The target is a cadherin domain of human Protocadherin-11 X-linked: KETEIEVSIPENAPVGTSVTQLHATDADIGENAKIHFSFSNLVSNIARRLFHLNATTGLITIKEPLDREETPNHKLLVLASDGGLMPARAMVLVNVTDVNDNVPSI

The starting design is a 65-residue minibinder: MRILAINTEKGAREMLRLIRKSKDPAKVAKRFLRRYRKNFPGNNPEIFARFIAGLEEIIAEAEAS

Predicted starting complex, target first:
Amino acid sequence: KETEIEVSIPENAPVGTSVTQLHATDADIGENAKIHFSFSNLVSNIARRLFHLNATTGLITIKEPLDREETPNHKLLVLASDGGLMPARAMVLVNVTDVNDNVPSI
Amino acid sequence: MRILAINTEKGAREMLRLIRKSKDPAKVAKRFLRRYRKNFPGNNPEIFARFIAGLEEIIAEAEAS
């Protein structure tokens, strides 16, 4: 039942750029339960440094510059809880894309 | 409970589908507009714009009846 979400972001995206906007839904979409978003403990320290997840809104943003040569793909396992025993899970796959702005090697 | 990314084509389409199936689609759509109109995802502004338009369409359909 895990949702997989794939997004791409250019490596030159400035700090604060939105990566994706998550929304947790249930059978009664009309009233929002209080939802708490968090990164799973399995998310790497590199990903935790580079990406911010707002626990109340579900917005993922960049908090440090990205480097495709360092890490071209990030796996962000996100949990959403309404206070129950079993949080919802989604794997957000962030692909850092190459910037088409080549610098001559001299 | 499910997690959707509303700035993806698949997630936006599914969210609009769920809103249309709710008890009061126009009320829900207005709530989503209030929450998301100022939110500009950095990587897919066209998909976000379509989501907003879909919400407005739901409201217009309800008001025409």

The site centres on the target strand running from Val19 to Thr25. The binder lays its own first strand alongside it, pairing backbone to backbone, while its helices and loops touch the surrounding surface. All structures and binding effects here are computed, and none is measured. Each swap is made in the binder and judged against the current lead, initially the starting design.

## Arg31Lys

Binder Arg31, in the second helix, rests against target Gly30 and hydrogen-bonds to its backbone. Would ordering Arg31Lys give you a better binder than you have now?

No, the prediction is an equivalent binder, so arginine stays. Lysine finds no lasting contact with the target, which suggests that the bond to Gly30 contributes little.

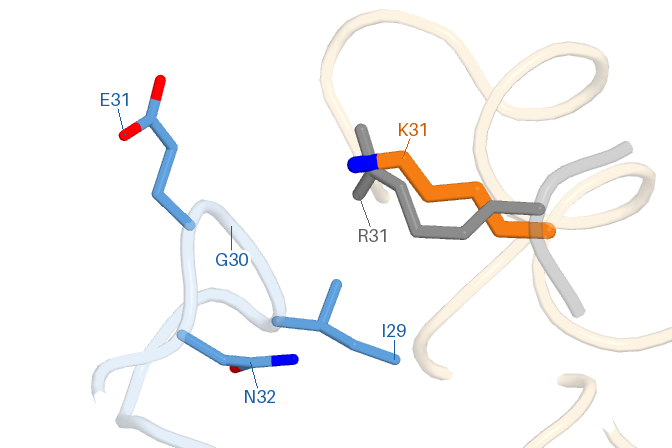
Arg31Lys, with the old side chain in gray, the new one in orange, and target Ile29, Gly30, Glu31 and Asn32 in blue. Only one of the repeated predictions is pictured each time, with dashes for its possible hydrogen bonds; a bond that most other predictions lack is treated as absent in the text.

## Met1Leu

At the binder's tip, Met1 nestles among target Ala24, Thr25, Ile35, Ser81, Asp82 and Ala88. Would Met1Leu be a gain or a loss for binding?

Neither, as modelled, and methionine remains. Leucine covers nearly the same target patch, trading Ala24 for Ala80. Either hydrophobic side chain seems able to fill this space.

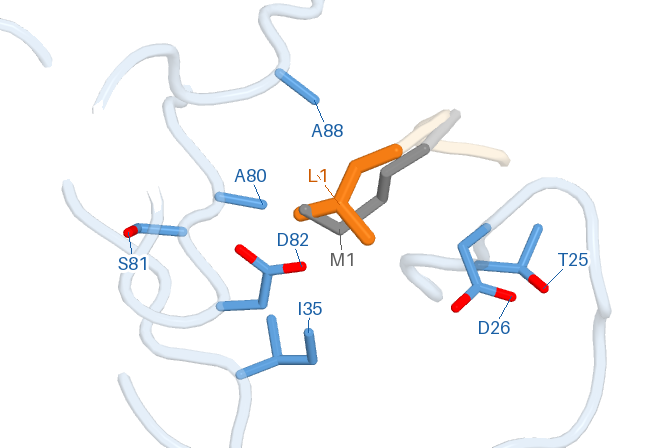
Met1Leu with target Thr25, Ile35, Ala80, Ser81, Asp82 and Ala88.

## Ile3His

Ile3, on the binder's strand, sits against target Leu22, Ala80, Ala88, Arg89 and Ala90. Would Ile3His hurt how the binder sticks?

Yes, it is predicted to hurt badly, and the swap is dropped. The variant cannot be placed reliably on the target, so its contacts are unknown. A polar ring probably pays heavily for giving up water in this largely nonpolar patch.

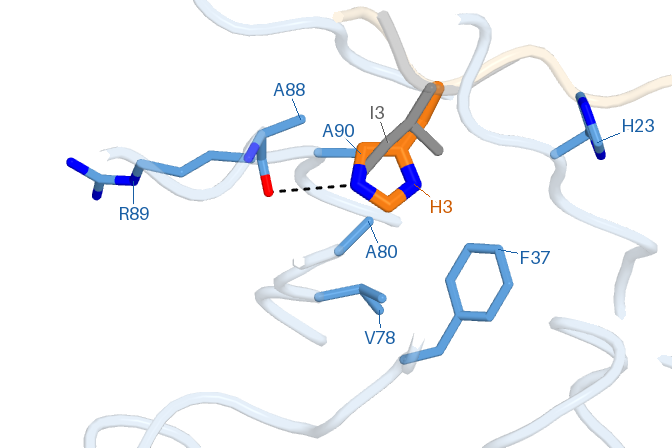
Ile3His with target Phe37, Val78, Ala80, Ala88, Arg89 and Ala90.

## Ile3Tyr

Ile3Tyr puts a larger, aromatic side chain where isoleucine meets target Leu22 and the nearby alanines. How would you sum up the consequence for binding?

Reduced binding is predicted, so isoleucine stays. Again there is no trustworthy arrangement to inspect. Both histidine and tyrosine carry flat rings with polar atoms, and the patch appears to prefer a compact aliphatic group.

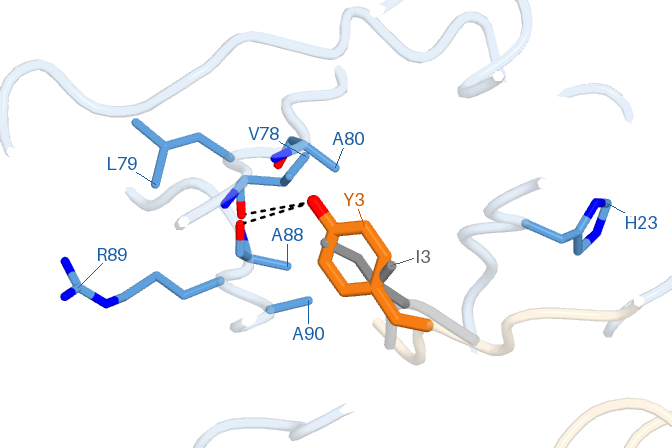
Ile3Tyr with target Val78, Leu79, Ala80, Ala88, Arg89 and Ala90.

## Leu4Ser

Next along the binder's strand, Leu4 pairs its backbone with that of target His23. Does Leu4Ser reduce how well the binder holds on?

Yes, the computed hold is reduced, and serine is rejected. How this variant docks is uncertain. Serine has the same backbone groups to offer, but a small polar side chain may support the strand less well and leave its hydrogen bonds more exposed to water.

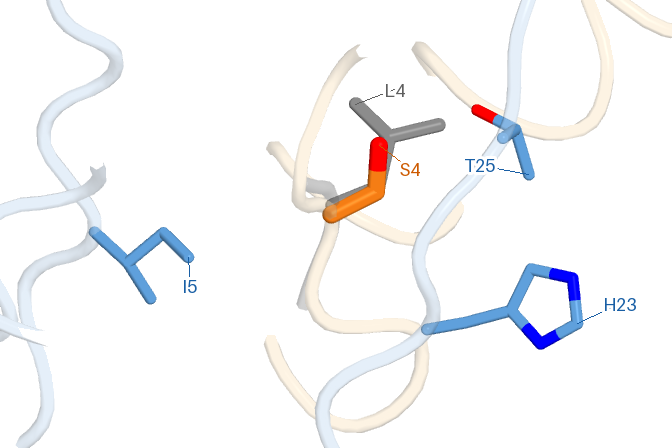
Leu4Ser with target Ile5, His23 and Thr25.

## Met15Ala

Met15 reaches from the binder's first helix to touch target His23. Suppose you introduce Met15Ala: what happens to binding?

Predicted binding stays put, as does the current lead. Alanine makes no sustained target contact, and binder Arg31 loses its bond to target Gly30. Methionine may be dispensable because binder Phe32 and Tyr36 also meet that histidine.

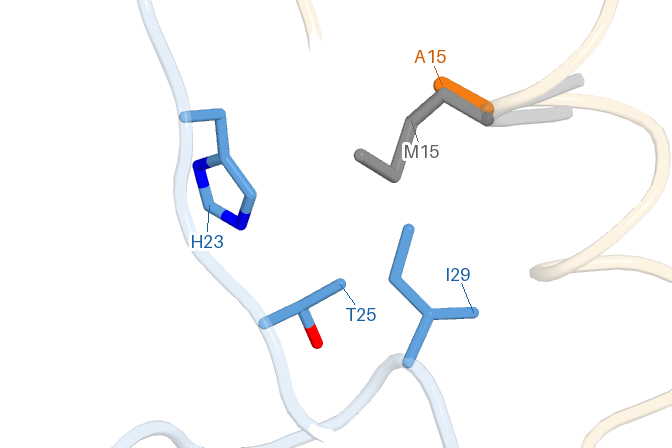
Met15Ala with target His23, Thr25 and Ile29.

## Ile6Ala

Just beyond the binder's strand, Ile6 leans on target Gln21, and their backbones are hydrogen-bonded. Would Ile6Ala give you a better binder?

No, an equivalent one is expected, and it is not adopted. Alanine only grazes target Gln21 and His23. Elsewhere, binder Ile19 picks up target Ile29, while binder Arg31 and Phe32 engage target Asp28, perhaps offsetting the loss.

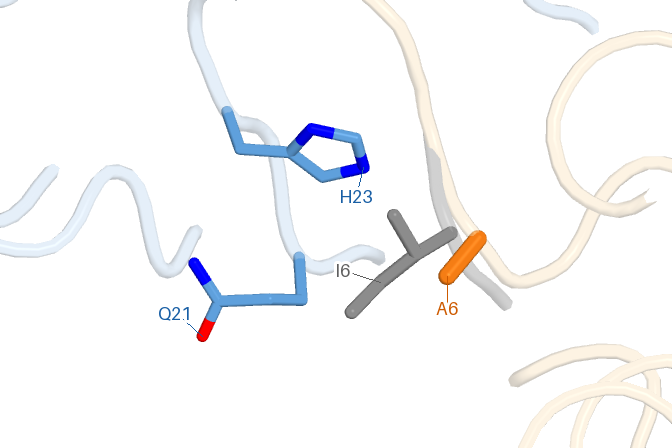
Ile6Ala with target Gln21 and His23.

## Asn7Asp

Binder loop residue Asn7 lies against target Thr20, hydrogen-bonding to it and to the backbone of target Gln21. Is Asn7Asp a gain or a loss?

It is a predicted gain, and this variant becomes the current lead. Aspartate keeps those interactions and also presses against target Gln21, while binder Asn43 settles against target Val19. A charged carboxylate may accept stronger hydrogen bonds here than the similarly shaped neutral amide.

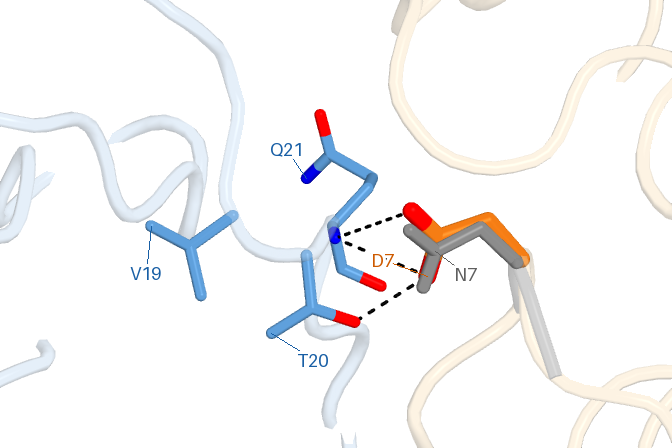
Asn7Asp with target Val19, Thr20 and Gln21.

## Leu18His

In the current lead, Leu18 on the first helix touches target Ile29. Would Leu18His hurt binding?

No, the model suggests no real effect, and leucine is retained. Histidine meets target Thr25 instead, and binder Met1 loses touch with target Ile35. The contacts exchanged seem to be of similar, perhaps modest, value.

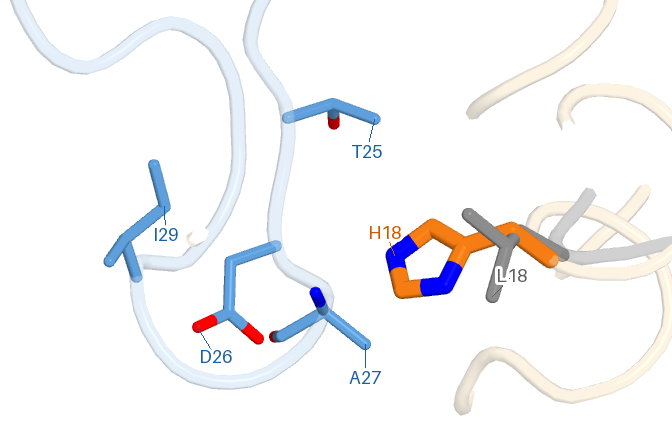
Leu18His with target Thr25, Asp26, Ala27 and Ile29.

## Ile6Val

Ile6Val trims a carbon from the binder residue that lies against target Gln21 and bonds to its backbone. What is the consequence, in brief?

Binding is predicted to be unaltered, so the current lead stands. Valine preserves both the backbone bond and the packing, implying that isoleucine's extra carbon does little.

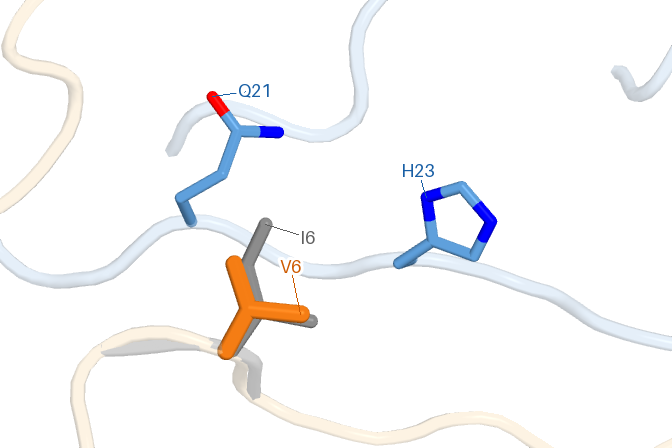
Ile6Val with target Gln21 and His23.

## Arg31Lys alongside Asp7

With Asp7 in the binder, Arg31 now rests against target Glu31 and forms a salt bridge with it. Does Arg31Lys loosen the hold in this setting?

No, the modelled hold is unaffected, and arginine stays. Lysine bonds to the backbone of target Gly30 instead, and binder Pro41 gains contact with target Leu59. The salt bridge is probably worth little, as is common where water competes for the charges.

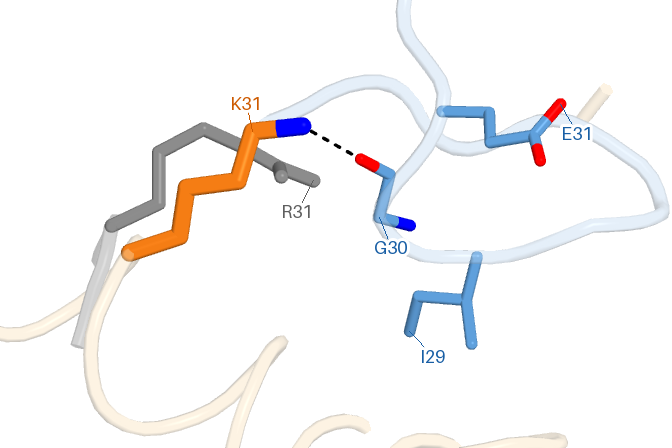
Arg31Lys with target Ile29, Gly30 and Glu31.

## Asn43Gln

Asn43, in a binder loop, touches target Val19 and hydrogen-bonds to its backbone. If you lengthen it with Asn43Gln, what happens to binding?

It is computed to stay level, and the swap is set aside. Glutamine merely brushes target Ser8, Ile9, Pro10, Ser18 and Val19, so asparagine's particular bond appears unnecessary.

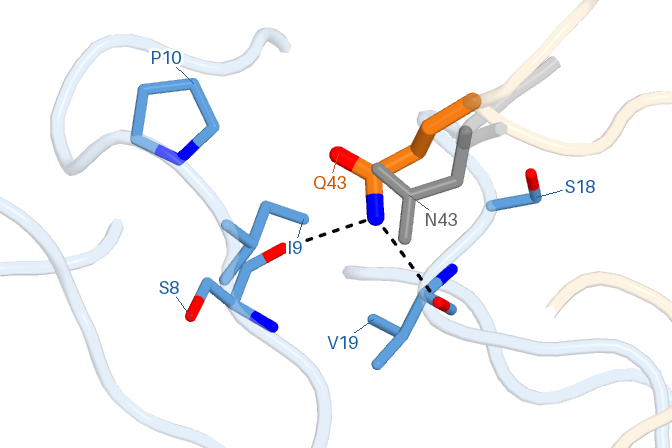
Asn43Gln with target Ser8, Ile9, Pro10, Ser18 and Val19.

## Phe32Ser

Phe32, on the binder's second helix, sits against target His23. Would ordering Phe32Ser get you a better binder?

No, a worse one is predicted, so phenylalanine remains. Serine has no stable target contact. Binder Arg2 and Ile6 gain interactions with target Thr25 and His23, but binder Met1, Leu18 and Pro41 lose their packing against target Thr25, Ile29 and Gln21, respectively. The ring likely both covers the histidine and helps seat the rest of the binder.

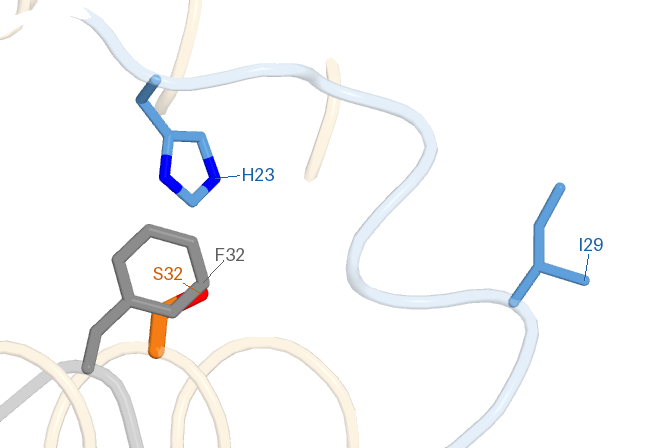
Phe32Ser with target His23 and Ile29.

## Leu4Val

Binder Leu4 engages target His23 through its backbone. Would the smaller, still hydrophobic side chain of Leu4Val bring a gain or a loss?

Neither is predicted, leaving the current lead in place. The backbone bond survives. Valine favors strands and is nonpolar, which may explain why it is tolerated where serine is not.

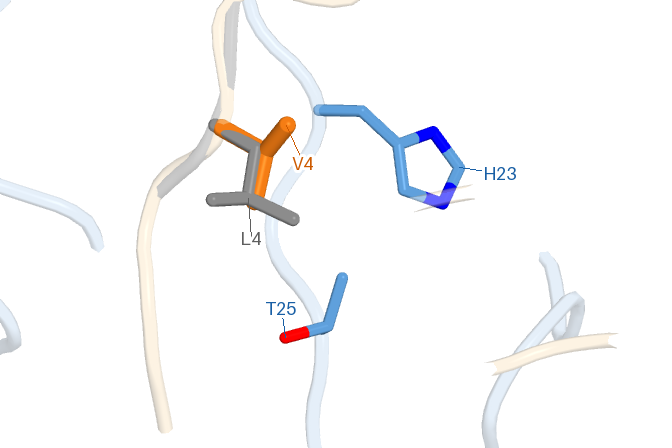
Leu4Val with target His23 and Thr25.

## Leu4Phe

Leu4Phe brings an aromatic ring to the same binder position, paired with target His23. Would it hurt how the binder sticks?

No, it is actually expected to help, and Phe4 joins Asp7 in the current lead. Phenylalanine keeps the backbone bond and reaches target Thr25, while binder Ile6 and Ile19 gain contact with target His23 and Ile29, respectively. The ring plausibly supports the strand as leucine and valine do while burying more surface.

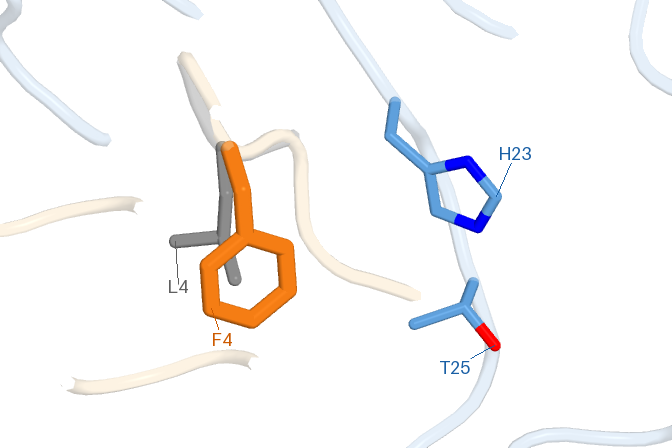
Leu4Phe with target His23 and Thr25.

## Asp7Asn

Binder Asp7 touches and hydrogen-bonds to target Thr20 and Gln21. How would you sum up the effect of Asp7Asn, which restores the amide with Phe4 present?

Predicted binding is reduced, so aspartate stays. Asparagine keeps the hydrogen bonds and even adds one to the backbone of target Val19, but no longer packs against target Gln21. This agrees with the forward swap, suggesting that charge or fit matters more than an extra bond.

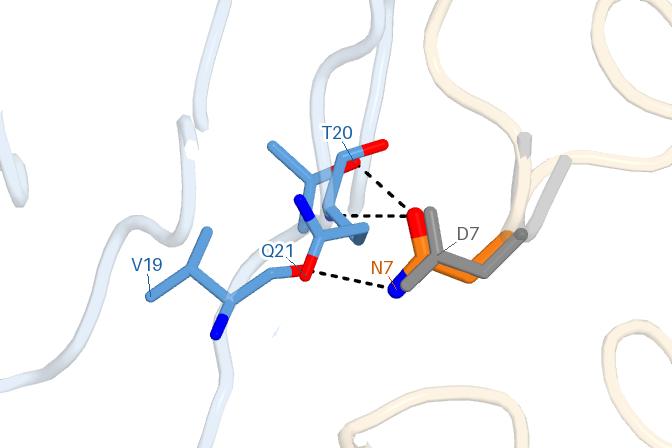
Asp7Asn with target Val19, Thr20 and Gln21.

## Lys27Arg

Lys27, on the binder's second helix, forms a salt bridge with target Glu31. Does Lys27Arg weaken the binder's hold?

No, the hold is unaffected in the prediction, and lysine is kept. Arginine finds no consistent partner on the target, another hint that pairing with this glutamate adds little.

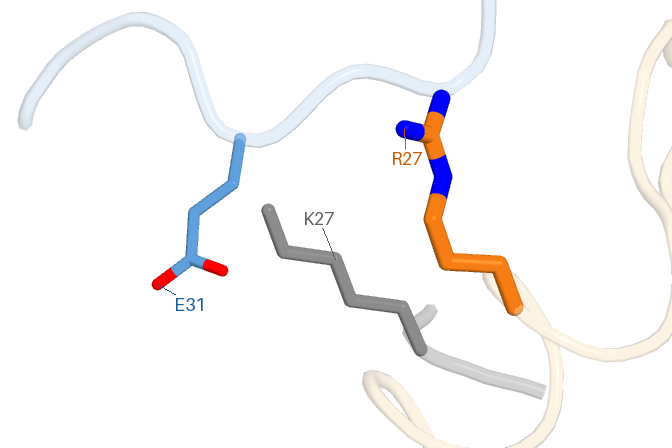
Lys27Arg with target Glu31.

## Ile6Leu

Binder Ile6 now touches both target Gln21 and His23, retaining its backbone bond to Gln21. You plan to introduce Ile6Leu: what happens to binding?

Predicted binding increases, making this the current lead. Leucine keeps the backbone bond and the contact with target His23, but neither it nor binder Asp7 now packs against target Gln21. The contacts do not explain the gain. With alanine and valine neutral in earlier leads, leucine may offer a useful combination of bulk and less crowding near the backbone.

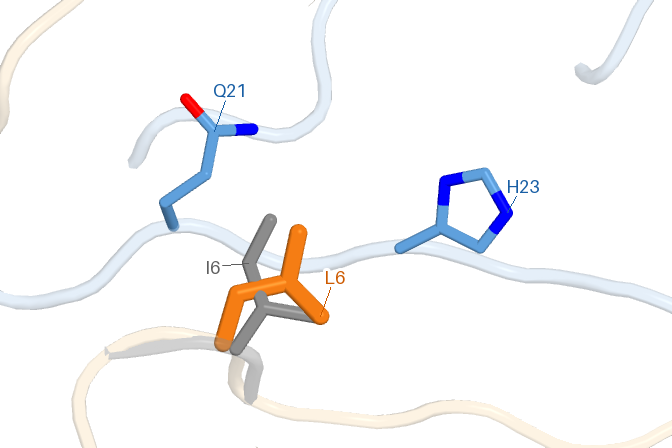
Ile6Leu with target Gln21 and His23.

## What this target wants

The best design overall carries Leu4Phe, Ile6Leu and Asn7Asp and is predicted to bind far better than the start: MRIFALDTEKGAREMLRLIRKSKDPAKVAKRFLRRYRKNFPGNNPEIFARFIAGLEEIIAEAEAS

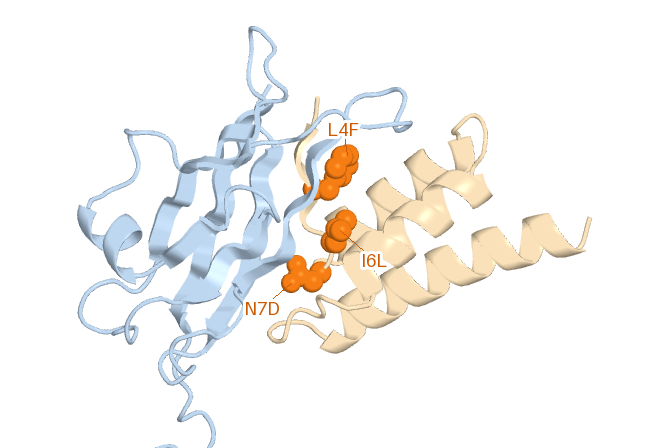
The whole final complex, with the target in pale blue, the binder in pale orange, and the side chains from Leu4Phe, Ile6Leu and Asn7Asp as orange spheres.

The predictions favor a binder whose opening residues pair backbone to backbone with target Gln21, His23 and Thr25. Along that stretch they favor compact, aliphatic isoleucine at binder position 3, facing target Leu22 and the alanines, and a hydrophobic residue at position 4, with phenylalanine the best tried. Leucine is preferred at position 6, and aspartate at position 7 beside target Thr20. Methionine and leucine serve equally at position 1. From the second helix, binder Phe32 supplies a ring worth keeping against target His23.

The swaps tried at binder positions 15, 18, 27, 31 and 43 leave predicted binding about the same, even when a hydrogen bond or salt bridge disappears. What the predictions warn against is a ring with polar atoms at position 3, serine at position 4 or 32, and a return to the neutral amide at position 7.